Client: The target is a plasmid stabilization protein from Hyphomicrobiales.

Target sequence: MRAVVFTHHARSDLRRIMRFIARRSRSKALAETFIAAALARCHRMAVRATEVGRPRPDLGPGYRSLPFGRYLIIHCYEPDRLVIVRILSAYLNADPNAIRAADDDPDDA

Starting nanobody, numbered sequentially: DVQLVESGGGLVQPGGSLRLSCAASGRTSSTTVMGWFRQAPGKEREFVVAIFGPVARVDAVSLEGRFTISRDNAKNTVYLQINSLRPEDTAVYYCASFSLSDLYVTIRGRDADYWGQGTLVTVSS

Folding the sequences together gives this model.
Amino acid sequence: MRAVVFTHHARSDLRRIMRFIARRSRSKALAETFIAAALARCHRMAVRATEVGRPRPDLGPGYRSLPFGRYLIIHCYEPDRLVIVRILSAYLNADPNAIRAADDDPDDA
Amino acid sequence: DVQLVESGGGLVQPGGSLRLSCAASGRTSSTTVMGWFRQAPGKEREFVVAIFGPVARVDAVSLEGRFTISRDNAKNTVYLQINSLRPEDTAVYYCASFSLSDLYVTIRGRDADYWGQGTLVTVSS
Repeated sequence: MRAVVFTHHARSDLRRIMRFIARRSRSKALAETFIAAALARCHRMAVRATEVGRPRPDLGPGYRSLPFGRYLIIHCYEPDRLVIVRILSAYLNADPNAIRAADDDPDDA
Repeated sequence: DVQLVESGGGLVQPGGSLRLSCAASGRTSSTTVMGWFRQAPGKEREFVVAIFGPVARVDAVSLEGRFTISRDNAKNTVYLQINSLRPEDTAVYYCASFSLSDLYVTIRGRDADYWGQGTLVTVSS
């Protein structure tokens, strides 16, 4: 199983997302639940035998993106770890990946 | 501090099922990650399954979905349901907790904050 590693920027992205959801929903609990689901998705990506997400050579060698709700998880696979590089808000009206991710979240049980 | 106590281990036949419990006491939160690891004789401790917050789960792919974690926050307890038991599932099963640090966590054995004492599961014909 690959270890999940978050870059300094990815950690900052998570703090920003936490604050945004907490303000928008007026609920710290809902924001924490979303962050927990995002972390679980990152770890499920790390335990899989295959690399997931769309290749993103435009961002650099080895980079991939995976939709998660309104966000993209930008990541790269290394032999012993999965590096979470950024978690970015998808561009609002023009990003079909953000629309697909909102419809395809298997963790919403 | 958190104290973790596992229970429910025992001797079972191949193809059988077993439910393990891990009762947590002390300071816990709904954002704490809880997980199960196992260690067979002569092998290193390995990841089995974890739960993030109230419902989000991660399981080791090699276990083919036979291991399911659940959480009862009212009892501060996590459960491990083990189905279709095989002889290779014979191991000591450990409960572990991981605190979120700056809203992130890694689920490796060396990164666990607290461990239970372990409970033995033996699968024999």

Consultant: All structures and binding outcomes here are computational estimates, and none has been measured.

Client: In the binder, Thr31 touches target Glu32, Arg57 makes a backbone hydrogen bond with target Arg44, and Leu103 rests against target Leu14, Arg15 and Met18. Does changing threonine 31 to serine, arginine 57 to threonine and leucine 103 to phenylalanine make it stick better?

Consultant: Yes, predicted binding improves, and this mutant becomes the parent, the design to beat. Ser31 loses its contact, Thr57 keeps the bond, and Phe103 adds target Ile35. Binder Asp102 gains salt bridges to target Arg11 and Arg15. The ring may fill the hydrophobic patch better, though no replacement can be credited individually.

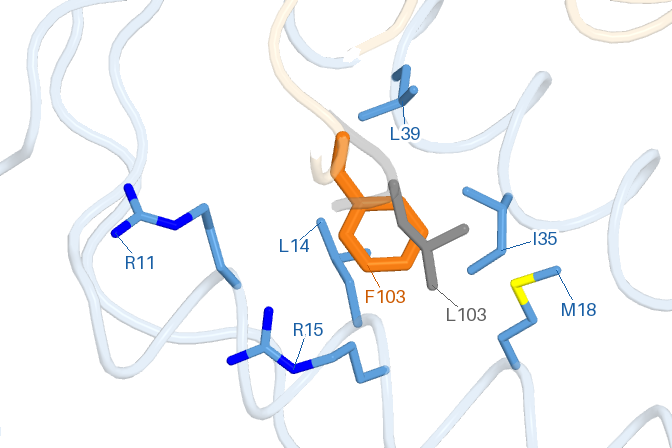
Leucine 103 to phenylalanine near target Leu14, Arg15, Met18 and Ile35, with the old side chain gray, the new orange and the target blue. In every panel, a dashed line is a polar contact in that particular model; the text follows the consensus of the predictions, so the two can differ.

Client: Binder Pro54 grazes target Thr33. True or false: proline 54 to asparagine would boost affinity.

Consultant: False; predicted affinity falls sharply, with no reliable binding arrangement. So light a contact hardly explains that, but proline's rigidity may shape CDR2.

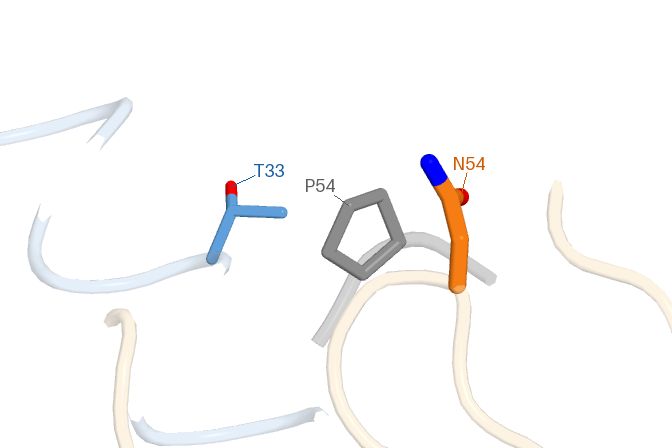
Proline 54 to asparagine beside target Thr33, overlaid on the parent's pose.

Client: Binder Asp102 pairs with target Arg11 and Arg15, Tyr104 lies against target Phe6 and Arg11, and Arg108 meets target Ala3. Does combining aspartate 102 to serine, tyrosine 104 to serine and arginine 108 to phenylalanine weaken binding?

Consultant: Yes, in the prediction it does. Ser102 loses both salt bridges and Ser104 only brushes target Arg11. Phe108 reaches target Met1, His43 and Val47, while binder Ile107 leaves Met1. The lost charge pairing may contribute.

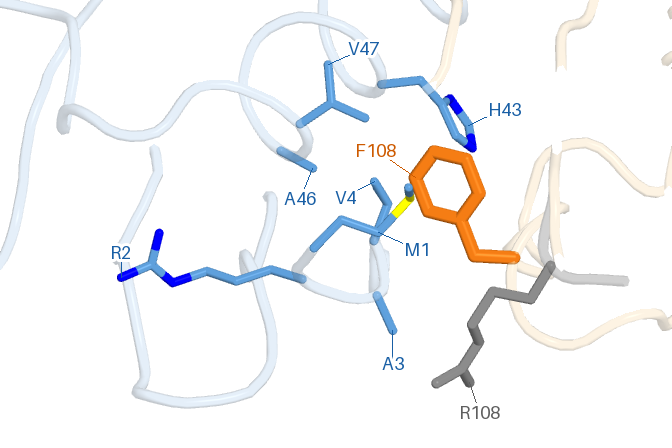
Arginine 108 to phenylalanine near target Met1, Ala3, His43 and Val47.

Client: Binder Phe52 covers target Ala36, Leu39, Ala40 and His43, Leu100 touches target Leu39, and Asp102 holds its salt bridges. Do phenylalanine 52 to glycine, leucine 100 to aspartate and aspartate 102 to glycine improve binding?

Consultant: No, predicted binding is far worse, and the complex becomes uncertain. Removing a ring, putting charge beside leucine and deleting salt bridges could each hurt.

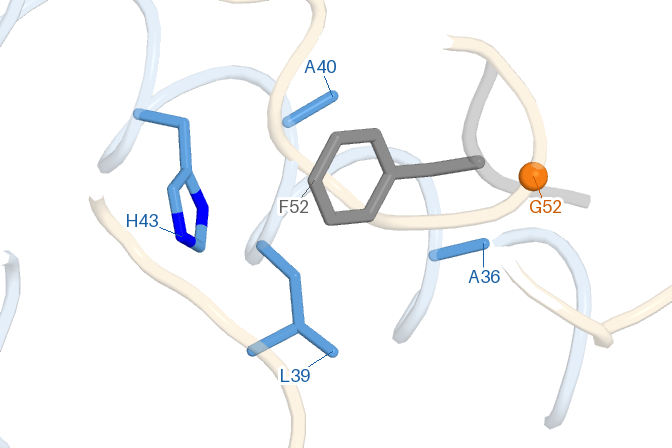
Phenylalanine 52 to glycine near target Ala36, Leu39, Ala40 and His43, overlaid on the parent's pose.

Client: Binder Ile107, in CDR3, contacts target Met1 and His43. True or false: isoleucine 107 to leucine would raise affinity.

Consultant: True, predicted affinity rises, making this the new parent. Leu107 keeps only His43, while binder Phe103 gains target Arg11. Moving the side chain's branch point may let the loop settle better.

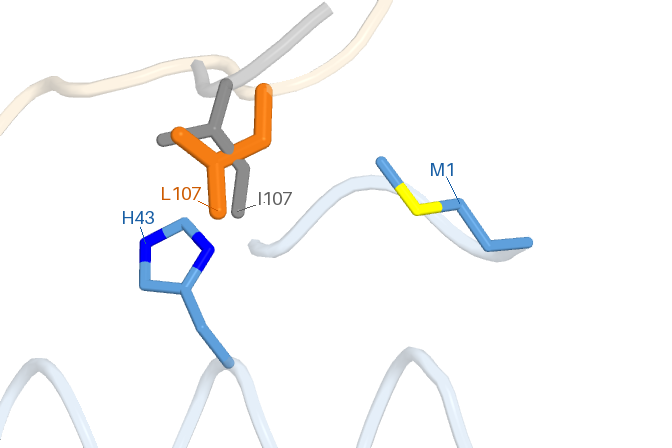
Isoleucine 107 to leucine beside target Met1 and His43.

Client: Binder Thr106 has no stable target contact. Does threonine 106 to asparagine weaken binding?

Consultant: No, it strengthens predicted binding and is carried forward. Asn106 only skims target Ala3, which explains little; asparagine may suit the loop's backbone shape.

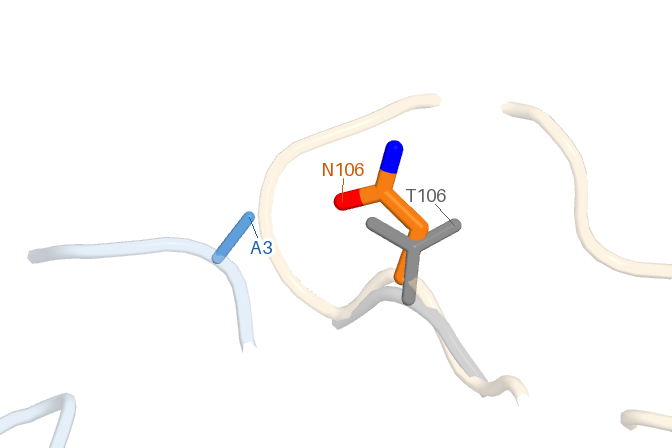
Threonine 106 to asparagine beside target Ala3.

Client: Binder Tyr104 now only brushes target Val4. Does tyrosine 104 to lysine make the binder stick better?

Consultant: No, predicted binding stays roughly where it was, so the parent stands. Lys104 makes no lasting contact, and binder Leu100 leaves target Leu39. The ring seems dispensable in this parent.

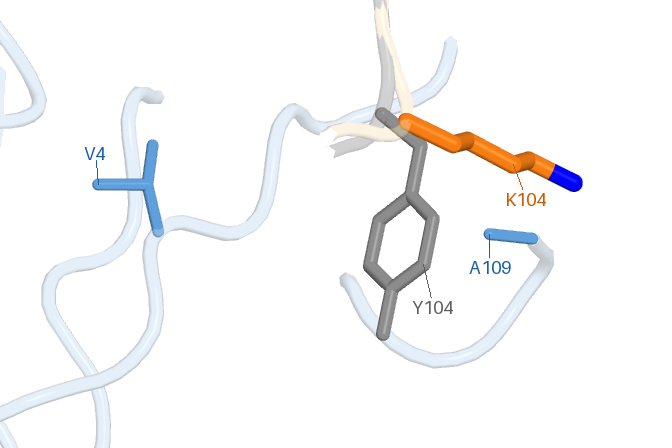
Tyrosine 104 to lysine near target Val4 and Ala109.

Client: Binder Arg110 has no regular partner on the target. True or false: arginine 110 to serine would boost affinity.

Consultant: False; computed affinity stays level. Serine finds no partner either, suggesting this position lies outside the interface.

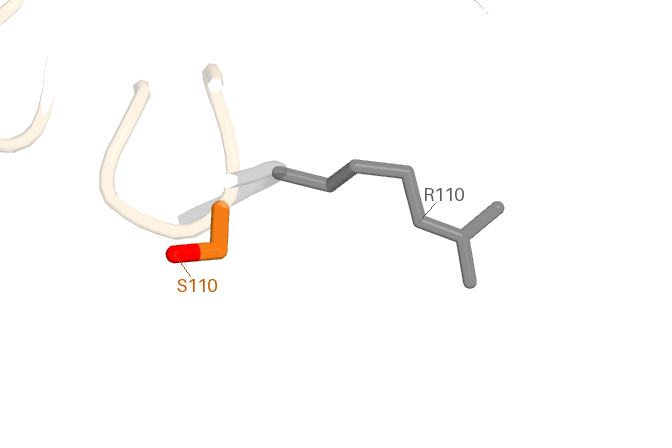
Arginine 110 to serine, with no target residue close enough to draw.

Client: Binder Arg108 now hydrogen bonds to the backbone of target Met1 and Asp80, and lies along Met1, Arg2 and Ala3. Does arginine 108 to methionine weaken binding?

Consultant: Yes, greatly, according to the prediction. Met108 holds no contact and the binder shifts. Methionine is long but cannot donate those hydrogen bonds, which probably anchor the loop.

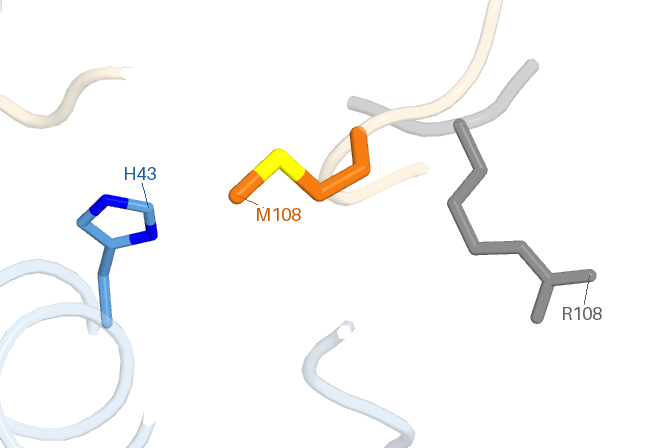
Arginine 108 to methionine near target His43, with the parent overlaid on the new pose.

Client: Binder Phe98 makes no consistent target contact. Does phenylalanine 98 to tryptophan improve binding?

Consultant: No, modelled binding is about the same. The larger ring does not engage the target either.

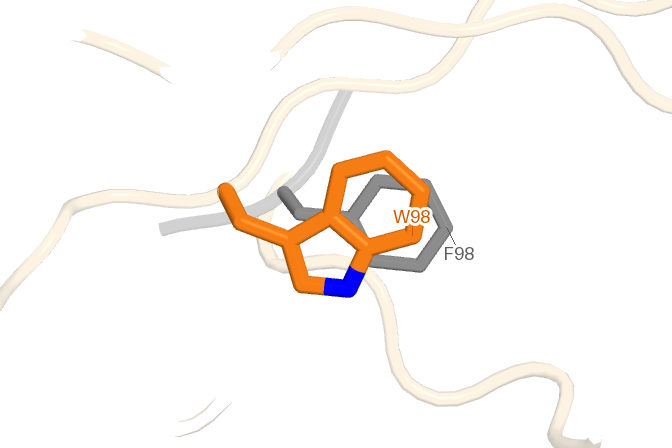
Phenylalanine 98 to tryptophan, with no target residue close enough to draw.

Client: Binder Leu100 sits against target Leu39. True or false: leucine 100 to asparagine would raise affinity.

Consultant: False; expected affinity holds level. Asn100 just grazes Leu39, and binder Val58 loses target Val47. The leucine contact appears to be a minor one.

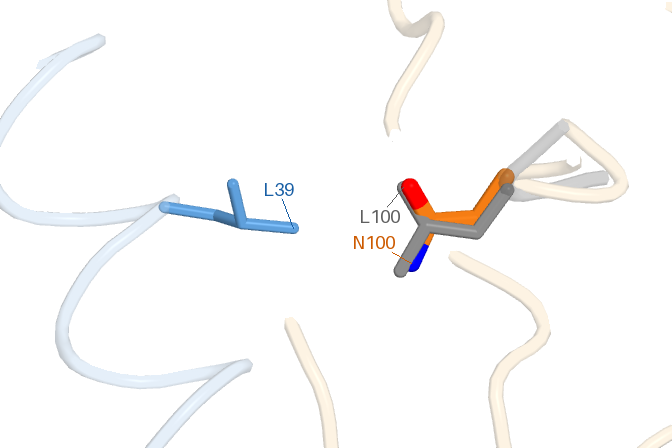
Leucine 100 to asparagine beside target Leu39.

Client: Binder Phe103 nestles among target Phe6, Arg11, Leu14, Arg15, Ile35 and Leu39, Leu107 touches target His43, and Arg108 bonds to the target backbone. Do phenylalanine 103 to tyrosine, leucine 107 to arginine and arginine 108 to glutamine weaken binding?

Consultant: Yes, predicted binding drops steeply, with no dependable placement. A buried hydroxyl, a new charge or shorter reach at 108 could each be responsible.

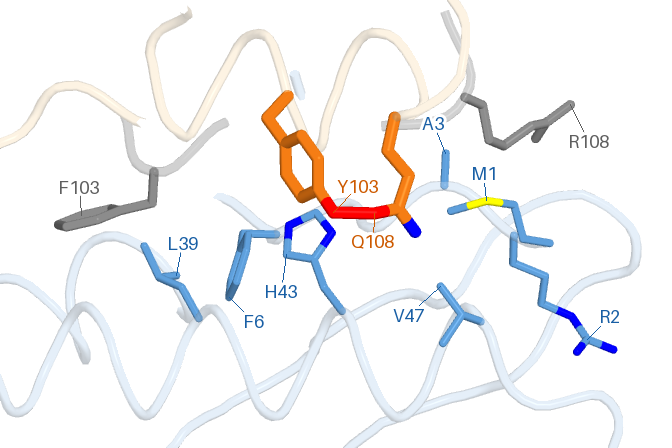
Phenylalanine 103 to tyrosine and arginine 108 to glutamine near target Met1, Ala3, Phe6 and Leu39, overlaid on the parent's pose.

Client: Binder Thr57 has its backbone bond with target Arg44, Phe98 has no partner, and Tyr104 brushes target Val4. Do threonine 57 to arginine, phenylalanine 98 to tyrosine and tyrosine 104 to valine make the binder stick better?

Consultant: No, predicted binding is much worse. The binder moves, and none of the three holds a contact. The cause is unclear: Arg57 made that bond in the starting design, and the other positions each tolerated a different replacement.

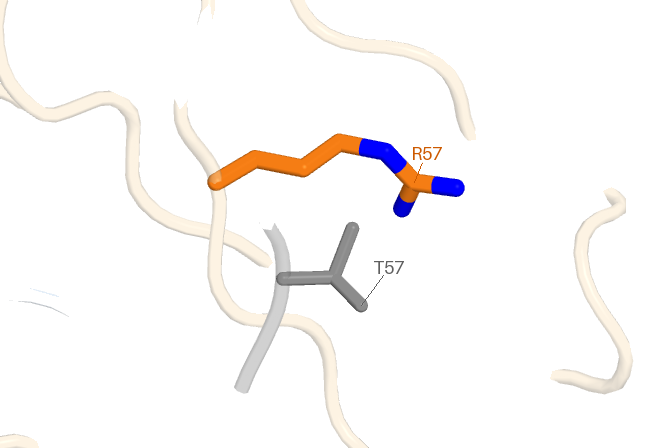
Threonine 57 to arginine, with no target residue close enough to draw.

Client: Binder Leu107 rests on target His43. True or false: leucine 107 to glutamine would boost affinity.

Consultant: False; predicted affinity plunges, and no convincing complex emerges. Since isoleucine and leucine both fit, this spot probably needs a hydrophobic side chain.

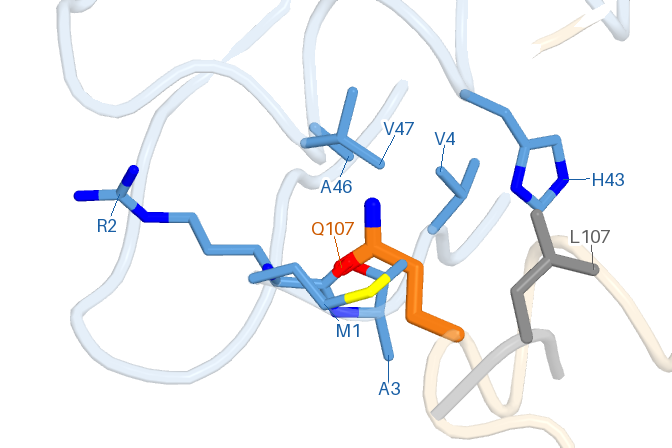
Leucine 107 to glutamine near target Met1, His43 and Val47, overlaid on the parent's pose.

Client: Binder Asn106 skims target Ala3. Does asparagine 106 to phenylalanine weaken binding?

Consultant: Yes, severely in the model, which cannot place the binder reliably. A bulky ring may crowd a spot that accommodates threonine and asparagine.

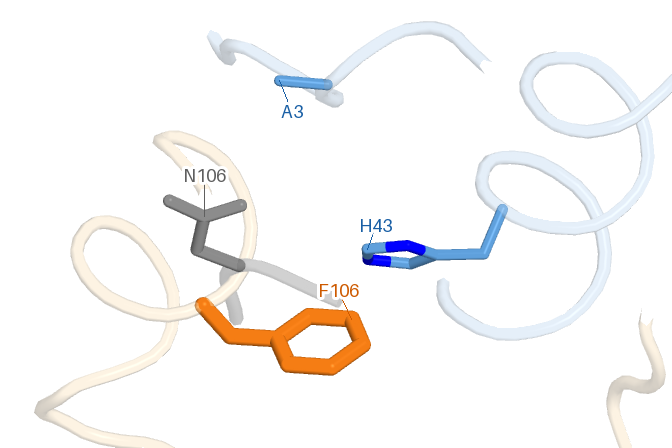
Asparagine 106 to phenylalanine near target Ala3 and His43, overlaid on the parent's pose.

Client: Binder Val105 lightly touches target His43. Does valine 105 to tyrosine improve binding?

Consultant: No, it makes predicted binding far worse. Tyr105 merely grazes target Val4 and His43, while binder Leu100 loses target Leu39 and binder Phe103 loses target Arg11. The extra bulk may displace CDR3.

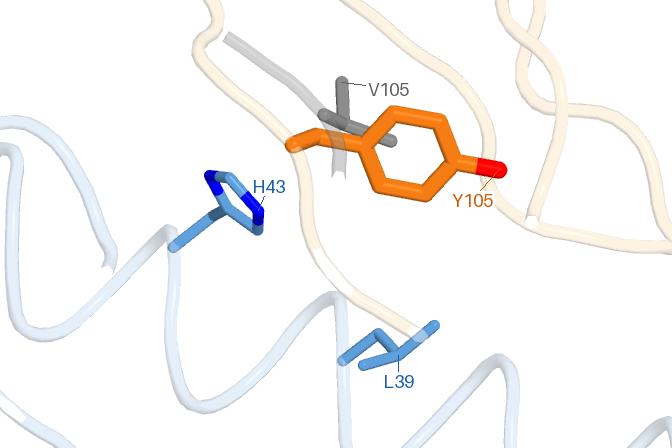
Valine 105 to tyrosine near target Leu39 and His43.

Client: Binder Ala56 meets target Ala37, Thr57 bonds with target Arg44, and Leu100 touches target Leu39. True or false: alanine 56 to phenylalanine, threonine 57 to tyrosine and leucine 100 to glutamate would raise affinity.

Consultant: False; computed affinity falls a long way, leaving no trustworthy pose. Two rings may crowd the helix, or glutamate may sit poorly beside leucine; their effects cannot be separated.

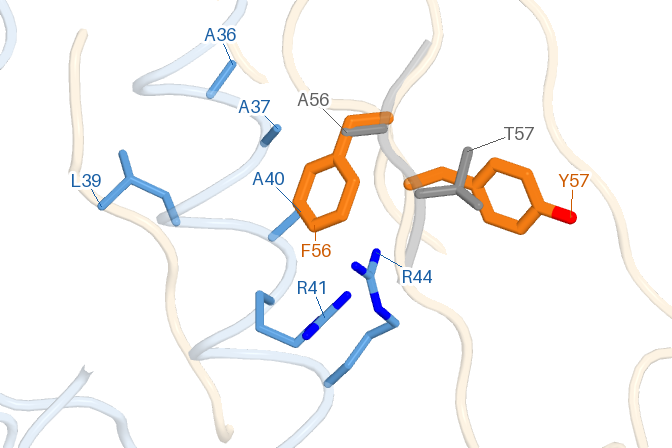
Alanine 56 to phenylalanine and threonine 57 to tyrosine near target Ala37, Ala40 and Arg44, overlaid on the parent's pose.

Client: Which design comes out best?

Consultant: The one carrying Ser31, Thr57, Phe103, Asn106 and Leu107. It is predicted to bind far better than the start, with a confidently modelled interface.

Final sequence: DVQLVESGGGLVQPGGSLRLSCAASGRTSSSTVMGWFRQAPGKEREFVVAIFGPVATVDAVSLEGRFTISRDNAKNTVYLQINSLRPEDTAVYYCASFSLSDFYVNLRGRDADYWGQGTLVTVSS

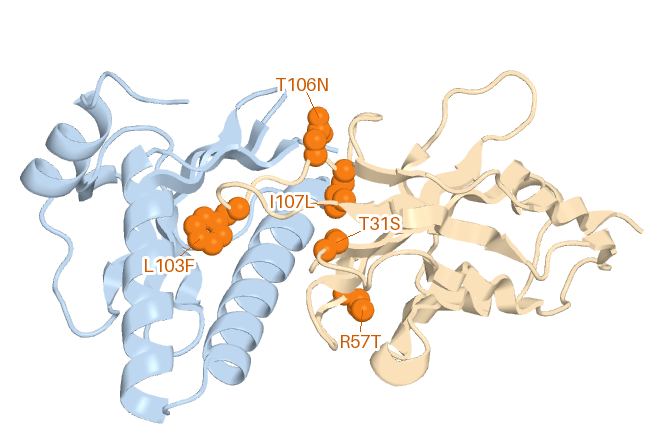
The final complex, target pale blue and binder pale orange, with changed side chains as orange spheres.

Client: What does this target want from a binder?

Consultant: The predictions favor hydrophobic cover along the target helix from Ala36 to Val47, supplied by binder Phe52, Val58 and Leu107, with a backbone bond from position 57 to target Arg44. Binder Phe103 fills the patch around target Phe6, Leu14, Ile35 and Leu39, beside an aspartate at 102 that pairs with target Arg15. Of these, only 107 was changed alone.

Single replacements also support proline at binder position 54, asparagine at 106, and arginine at 108 for bonding to the backbone of target Met1 and Asp80. Positions 98, 100, 104 and 110 each tolerate a change without predicted gain. The predictions argue against large rings at 105 or 106, a polar side chain at 107, and giving up the hydrogen bonds at 108.